Designing a minibinder against a DUF302 protein

The surface this binder covers is mostly loop, bordered by short stretches of helix and strand. It belongs to a DUF302 domain-containing protein from Actinomycetes, and the minibinder covering it is 89 residues long. Every structure and outcome here is a prediction, with no affinity measurement behind it.

Target sequence: MSVASPFSVAETVERLKRAVEAGGMTLFAVVDHGAGAQSVGLTMNDTQVLIFGNPRGGTPAMAARPLLALELPLKALVWDDGHGQVRVAYQDAAELGRRYQVPAELMTPLSGVGDLVRTALAS

Starting binder: MKIEEERLPPAVLAKARLDDGTVVAAKMWASSKKGRVNVYIKTEEEFREFLENYRENARNSREPKLTPEEKREAMEEVKRVLREALARL

Here is the predicted structure of the unmutated complex.
């Protein structure tokens, strides 16, 4: 799932950080792939991944289906698409639950990323 | 080869055209102490589409605005990166 952001990659990332904190989640990391590429003499469009979550939300699902741990904590990707837009992508909790055969009710606590993204881009 | 500026608030952009019509452009969003100068290599048609998409996407952006001095500094950095990209072609 992805949406356009009317902001720079940097400002979009800052807005998402604030939304993660306001939502009571932990920001575990921000991976700056552009900086990674530059460190080895390569270039790419500005691309950053936020890694965030709340163990209370994810633990029941992972206990039921340990392979889901490959996909958690939740992530949002922010990037310059090279075509004039900054975009934000995030995983669909229902789709993840179906892919890993997680009982649907255990995925409900993981389903709020879309609202978090919309809130970050609206303010 | 002439470097030209393009108005793209809240970003700044500089571009150059190669002899074959290729457009090489560098762009930086104005709040960019944390941002990057991005470089694009495009045909003329692709560049026009790029600008149209950018302007539509950024129309109502509340990206922090820069002072005139900050805009000049951002444009200088964008031009520096553009010249480096051109030198590598």
């Amino acid at each position: 799932m992805s949406v356009a952001s009317p902001f720079s990659v940097a400002e979009t990332v800052e807005r998402l950080k604030r939304a993660v904190e306001a939502g009571g989640m932990t920001l575990f990391a921000v991976v700056d792939h552009g900086a990674g590429a530059q460190s080895v003499g390569l270039t790419m469009n500005d691309t950053q991944v936020l890694i965030f979550g709340n163990p209370r939300g994810g633990t029941p699902a992972m206990a039921a289906r340990p392979l889901l741990a490959l996909e958690l904590p939740l992530k949002a990707l922010v990037w310059d698409d090279g075509h004039g837009q900054v975009r934000v992508a995030y995983q669909d909790a229902a789709e993840l639950g179906r892919r890993y055969q997680v009982p649907a009710e255990l995925m409900t606590p993981l389903s709020g990323v879309g609202d978090l993204v919309r809130t970050a881009l609206a303010s | 080869m002439k470097i030209e500026e393009e108005r793209l608030p809240p970003a700044v952009l500089a571009k150059a055209r190669l002899d074959d019509g290729t457009v090489v452009a560098a762009k930086m969003w104005a709040s960019s102490k944390k941002g990057r100068v991005n470089v694009y290599i495009k045909t003329e048609e692709e560049f026009r589409e790029f600008l149209e998409n950018y302007r539509e996407n950024a129309r109502n952006s509340r990206e922090p605005k820069l002072t005139p001095e900050e805009k000049r500094e951002a444009m200088e950095e964008v031009k520096r990166v553009l010249r480096e990209a051109l030198a590598r072609l």

Binder strands face the target's D80 and F7, a binder helix lies along the target loop from G82 to Q85, and binder loops reach toward D46 and E11. Mutations are always in the binder. Each variant is compared with the parent, the highest-scoring design up to that point.

1. Y54S changes a helix tyrosine that rests against target G84. The variant scores below the parent. Serine hardly reaches G84, and although binder R62 gains a backbone hydrogen bond, K27 loses its salt bridge to target D80. A small side chain probably leaves the glycine too exposed.

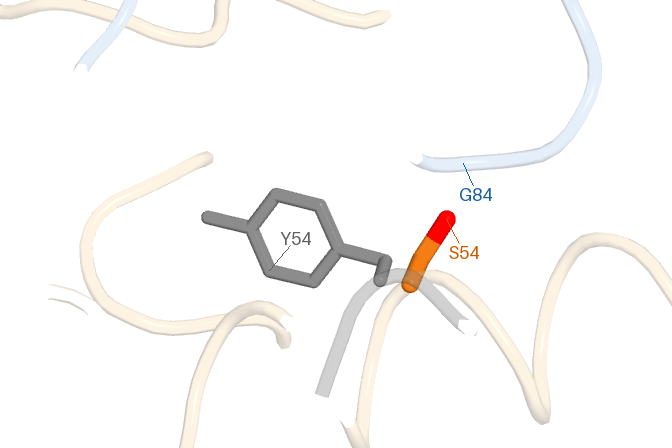
Y54S beside target G84, with the old side chain in gray, the new one in orange and target residues in blue. Throughout, dashed lines are the polar contacts of just the one model drawn; only those that persist from model to model count as bonds in the text.

2. R36Y+E49R replaces a loop arginine, which pairs with target D32 and touches G34, A35 and D46, and a helix glutamate that grazes target H83. The modelled interaction gets stronger, and this becomes the parent. Y36 gives up the salt bridge but lies against target G34, N45 and D46 and hydrogen-bonds to the M44 backbone. R49 makes no lasting contact, so the tyrosine is the likelier contributor, though the pair cannot prove it.

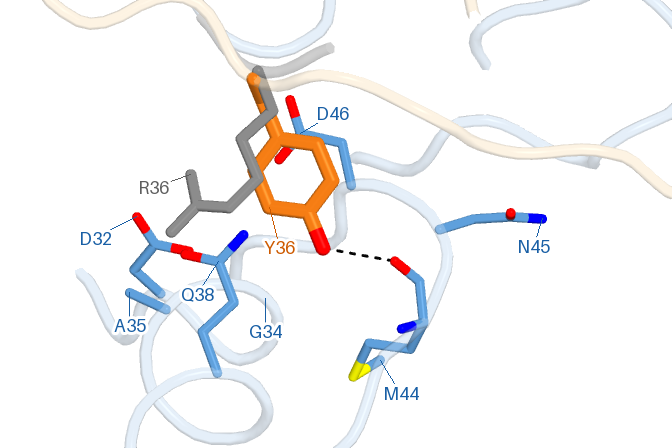
R36Y among target D32, G34, M44, N45 and D46.

3. K42S+R62V alters a lysine bonded to the target's G82 backbone and an arginine that touches target F7 and bonds to the backbone at the C-terminus. The variant scores far below the parent. The model cannot place it reliably. Both replacements are much shorter, so lost reach at either site could be responsible.

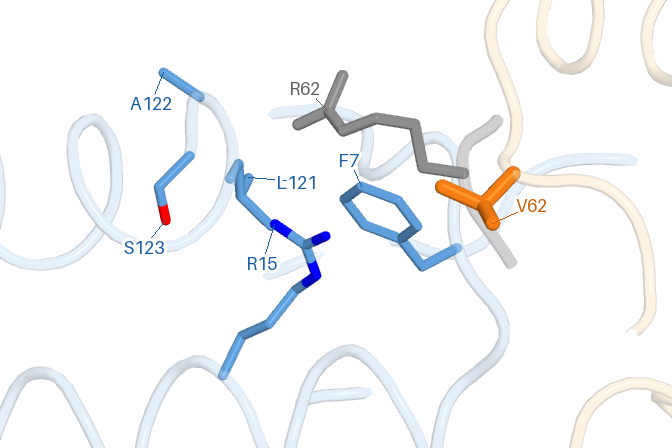
R62V overlaid on the parent's pose, near target F7, R15, A122 and S123.

4. Y36M+F50M swaps out the tyrosine beside target G34 and M44 to D46, along with a phenylalanine covering target G82, H83 and G84. By the model, this variant is much less likely to bind, and no dependable complex emerges. Flexible methionines may be poor substitutes for flat rings, but the two effects cannot be separated.

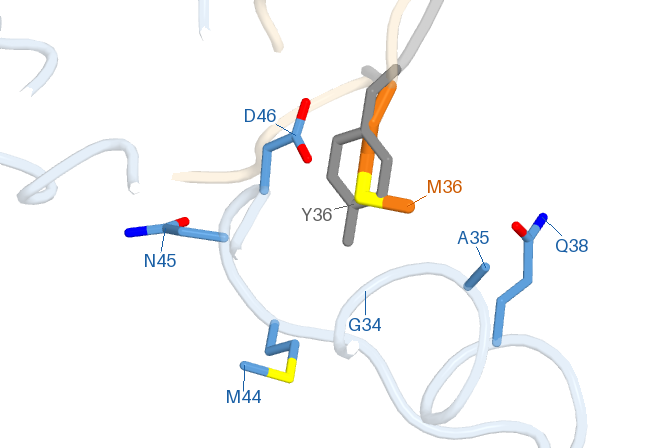
Y36M with target G34, Q38, M44, N45 and D46.

5. S31F+Y54Q changes a loop serine that brushes target A10 and the tyrosine on target G84. The pair is predicted to be very damaging, leaving the binder's position uncertain. The added bulk at 31, the missing ring at 54, or both could be the cause.

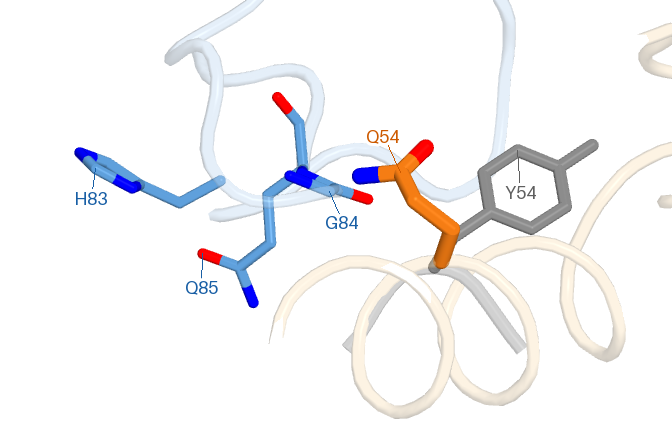
Y54Q overlaid on the parent's pose, beside target H83, G84 and Q85.

6. Y54F removes only the hydroxyl from the ring against target G84. This mutation is predicted to be advantageous and is carried forward. F54 keeps the contact, binder N57 trades its hydrogen bond to target S5 for bonds to G84 and Q85, and Y36 now reaches target Q38. Glycine has no side chain, so a ring can lie close to its backbone, and dropping the hydroxyl may let the helix settle more snugly.

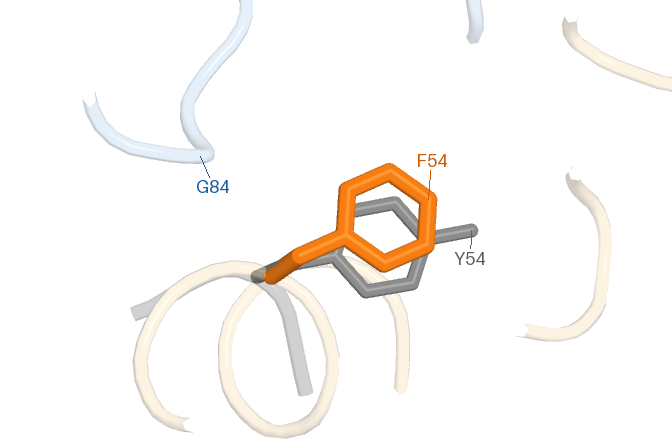
Y54F next to target G84.

7. N53Y replaces a helix asparagine that hydrogen-bonds to the backbone of target H83. The modelled interaction gets much weaker. Tyrosine touches H83 without making that bond, and binder N38 and Y40 lose contacts with target D80, although W29 gains a bond to it. The larger residue seems to disturb the fit beyond its own site.

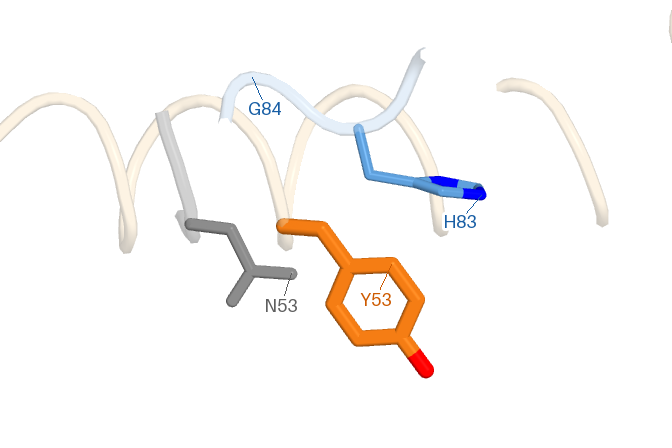
N53Y with target H83 and G84.

8. N57D puts a charge on the residue that hydrogen-bonds to target Q85 and the G84 backbone. It scores well below the parent. Aspartate still touches Q85, but those bonds disappear. The likely reason is that asparagine's amide can donate hydrogen bonds, whereas a carboxylate of nearly the same shape can only accept them.

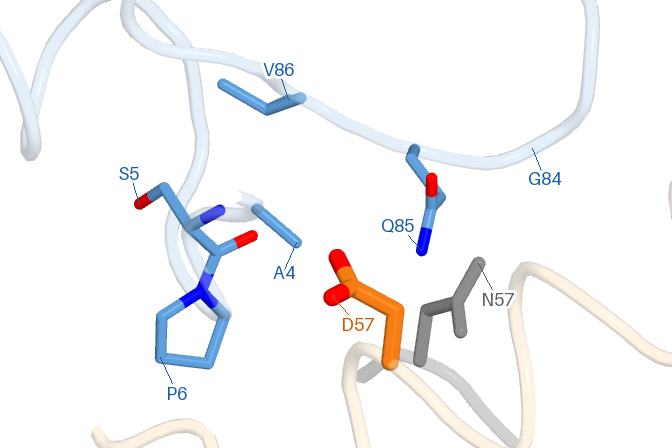
N57D near target S5, P6, G84 and Q85.

9. Y40H changes a strand tyrosine that hydrogen-bonds to target D80 and lies against both D80 and G82. The model rates this variant less likely to bind. Histidine keeps only the G82 contact, probably because it is too short to reach the aspartate as the tyrosine hydroxyl does.

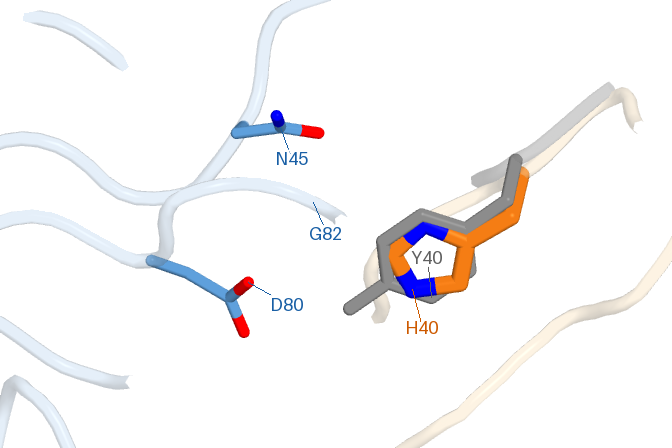
Y40H with target N45, D80 and G82.

10. N53W exchanges the asparagine bonded to the target's H83 backbone for tryptophan. The result is predicted to be severely damaging, and the model finds no convincing arrangement for the complex. Together with N53Y, this suggests that the site suits a compact polar group better than a large ring.

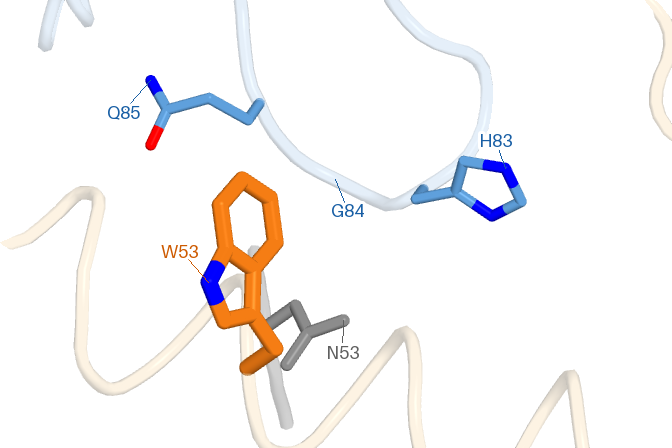
N53W overlaid on the parent's pose, by target H83, G84 and Q85.

11. Y36K replaces the tyrosine that touches target G34, Q38, N45 and D46 and bonds to the M44 backbone. The variant scores below the parent. Lysine forms salt bridges with target D32 and D46 but abandons the rest of the patch, and binder N57 loses its bonds to G84 and Q85. Exposed charge pairs compete with water, which may be why they fail to make up for the tyrosine.

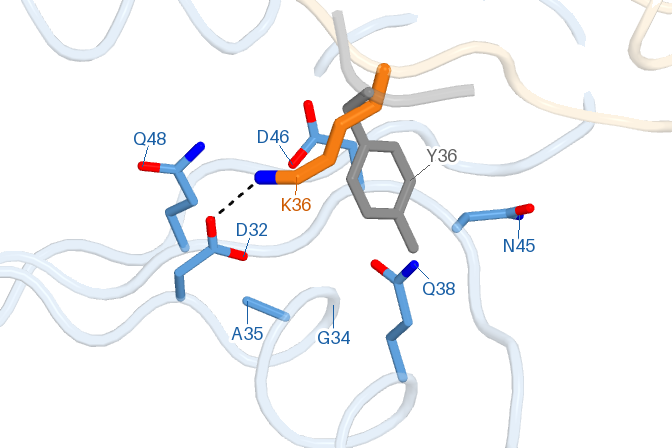
Y36K among target D32, G34, Q38, N45 and D46.

12. F54L+N57Q alters the ring on target G84 and the amide bonded to G84 and Q85. The modelled interaction weakens sharply, with no trustworthy placement of the binder. Leucine stays hydrophobic but is not flat, and glutamine keeps the amide but extends it. Either difference in shape could spoil the fit.

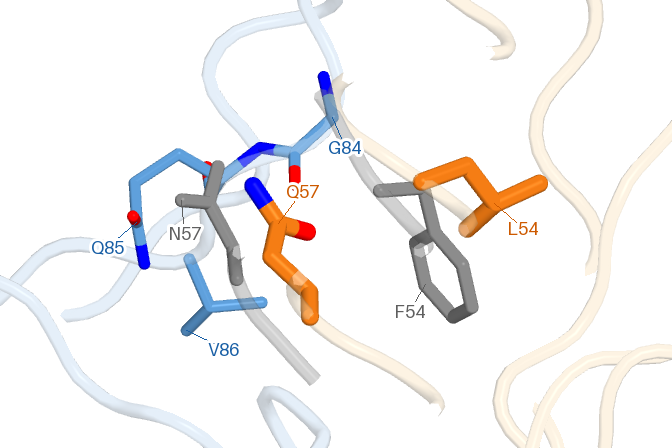
F54L+N57Q overlaid on the parent's pose, with target G84, Q85 and V86.

13. F50L changes the phenylalanine spanning target G82, H83 and G84. By the model, binding becomes far less likely. Leucine reaches only H83, and binder K27 loses its salt bridge to target D80. Hydrophobicity alone appears insufficient, since covering both glycines seems to take a broad ring.

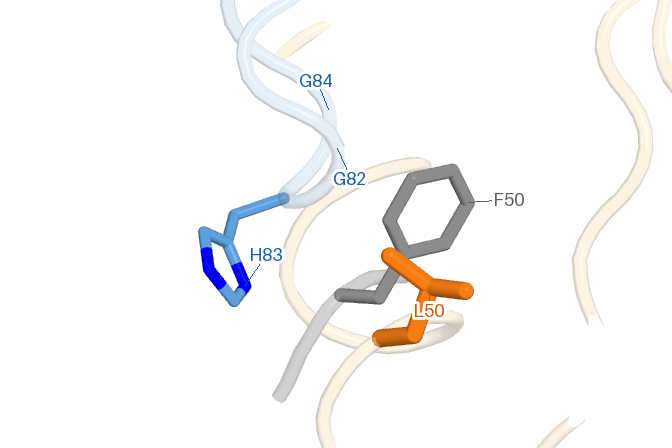
F50L against target G82, H83 and G84.

14. F54N puts a small amide in place of the ring on target G84. It scores far below the parent. Asparagine only skims H83 and G84, while binder K27 and N38 lose their bonds to target D80. As with serine, a short polar side chain probably offers this loop too little surface.

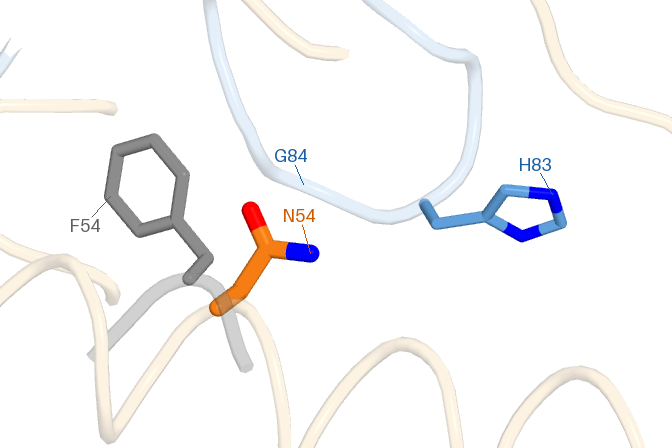
F54N beside target H83 and G84.

15. F54Q+R62V changes the ring on target G84 and the arginine that touches target F7 and S123, bonds to the S123 backbone and sits near the like-charged R15. The combination is predicted to be highly damaging, and the binding geometry is left unresolved. Losing the ring might be enough to explain this, so the effect of valine remains unknown.

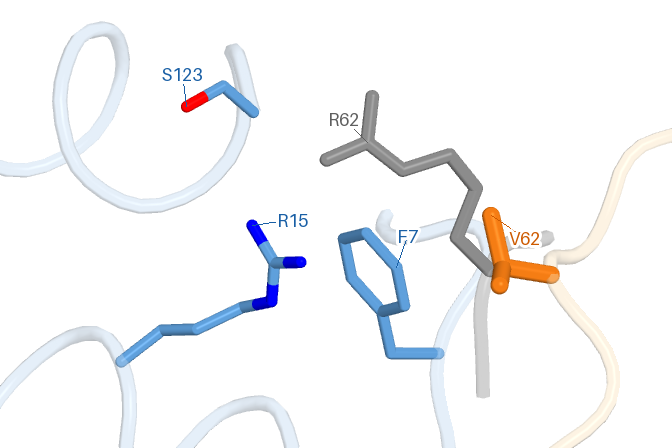
R62V overlaid on the parent's pose, near target F7, R15 and S123.

16. Y36F+F50V removes the hydroxyl from the tyrosine bonded to the target's M44 backbone and shrinks the residue covering target G82 to G84. The modelled interaction gets far weaker. The binder shifts, F36 lacks the M44 bond, V50 touches only H83, and binder N38 lets go of target D80. Valine's reduced coverage echoes F50L, but the missing hydroxyl may also contribute.

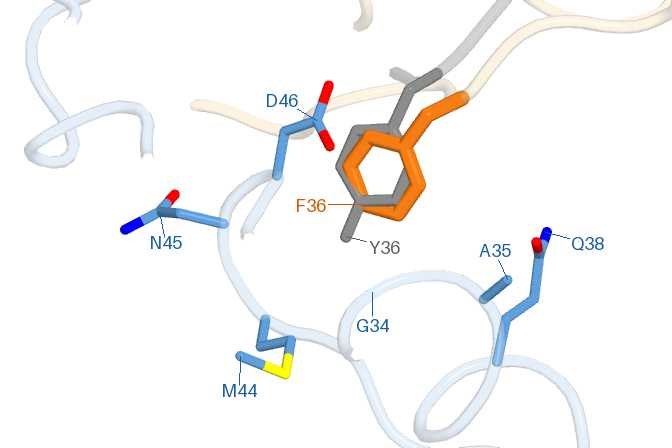
Y36F with target G34, Q38, M44, N45 and D46.

17. F54P places proline at the helix position facing target G84. This variant is much less likely to bind, by the model, which gives it no reliable docking position. Proline removes the aromatic face and also lacks the backbone NH that a helix uses, so it may distort the helix itself.

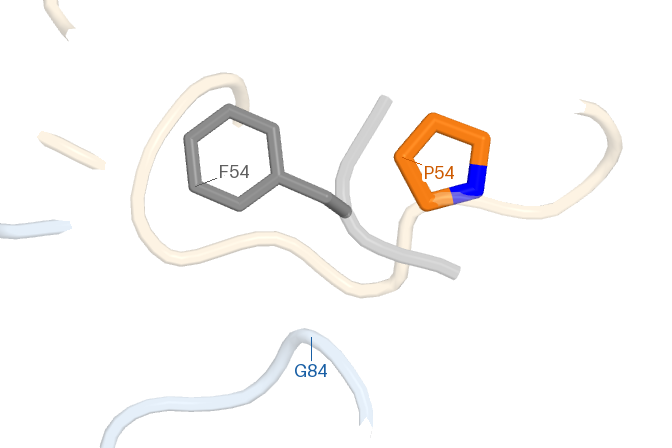
F54P overlaid on the parent's pose, beside target G84.

18. W29L replaces a strand tryptophan lying against target F7 and S8. The score falls far below the parent's, and the model cannot settle on a complex. Leucine is presumably too small to fill the space that the indole occupies.

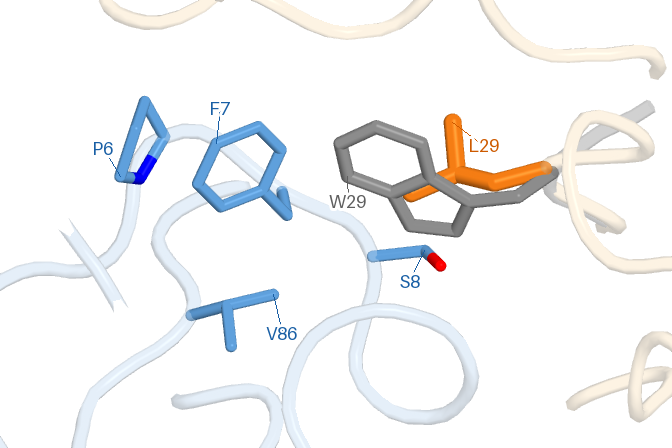
W29L near target P6, F7, S8 and V86.

19. W29Y+R62S changes that same tryptophan and the arginine contacting target F7 and S123. The pair is predicted to be strongly damaging. Y29 retains only S8, while S62 hydrogen-bonds to target R15 and the S123 backbone, and binder N57 loses its bonds to G84 and Q85. Neither new residue touches F7, which may outweigh relief of the charge repulsion with R15, though neither mutation can be blamed alone.

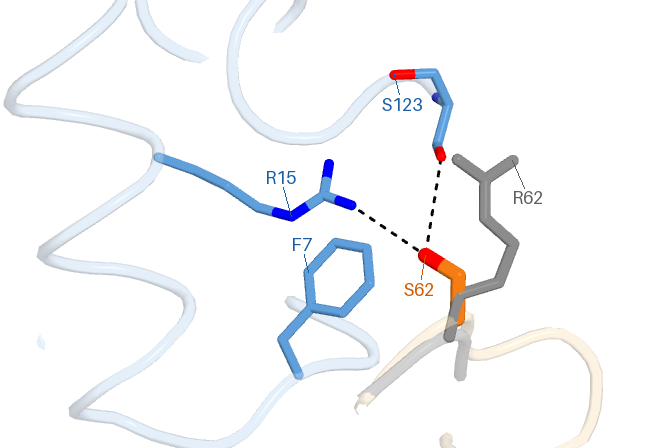
R62S with target F7, R15 and S123.

The best design overall is variant 6, which carries R36Y+E49R+Y54F. It scores above the starting binder, and the model is confident in its interface.

Final binder: MKIEEERLPPAVLAKARLDDGTVVAAKMWASSKKGYVNVYIKTEEEFRRFLENFRENARNSREPKLTPEEKREAMEEVKRVLREALARL

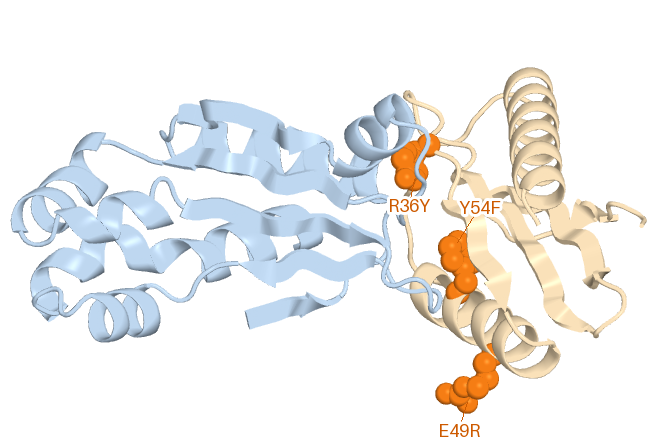
The final complex, with the target in pale blue, the binder in pale orange and side chains that differ from the start as orange spheres.

For this target, the predictions favor flat aromatic side chains over the G82 to G84 loop, with phenylalanine at binder positions 50 and 54. Beside them, they favor asparagines at 53 and 57, which hydrogen-bond to the loop's backbone and to Q85. Target D80 is held by binder K27, N38 and Y40, with tyrosine preferred to histidine at 40, although 27 and 38 are never varied.

On the flanks, the model prefers tryptophan at binder position 29 against target F7 and S8, and tyrosine over lysine at 36, despite the nearby aspartates. Binder residues 61 to 64 add contacts from target P6 to E11. The individual value of K42, R49 and R62 is unsettled, because each is changed only alongside another residue.

The changes to avoid, by these predictions, are smaller or non-aromatic residues at 29, 50 and 54, large rings at 53, a negative charge at 57, and trading the tyrosine's broad contact at 36 for salt bridges.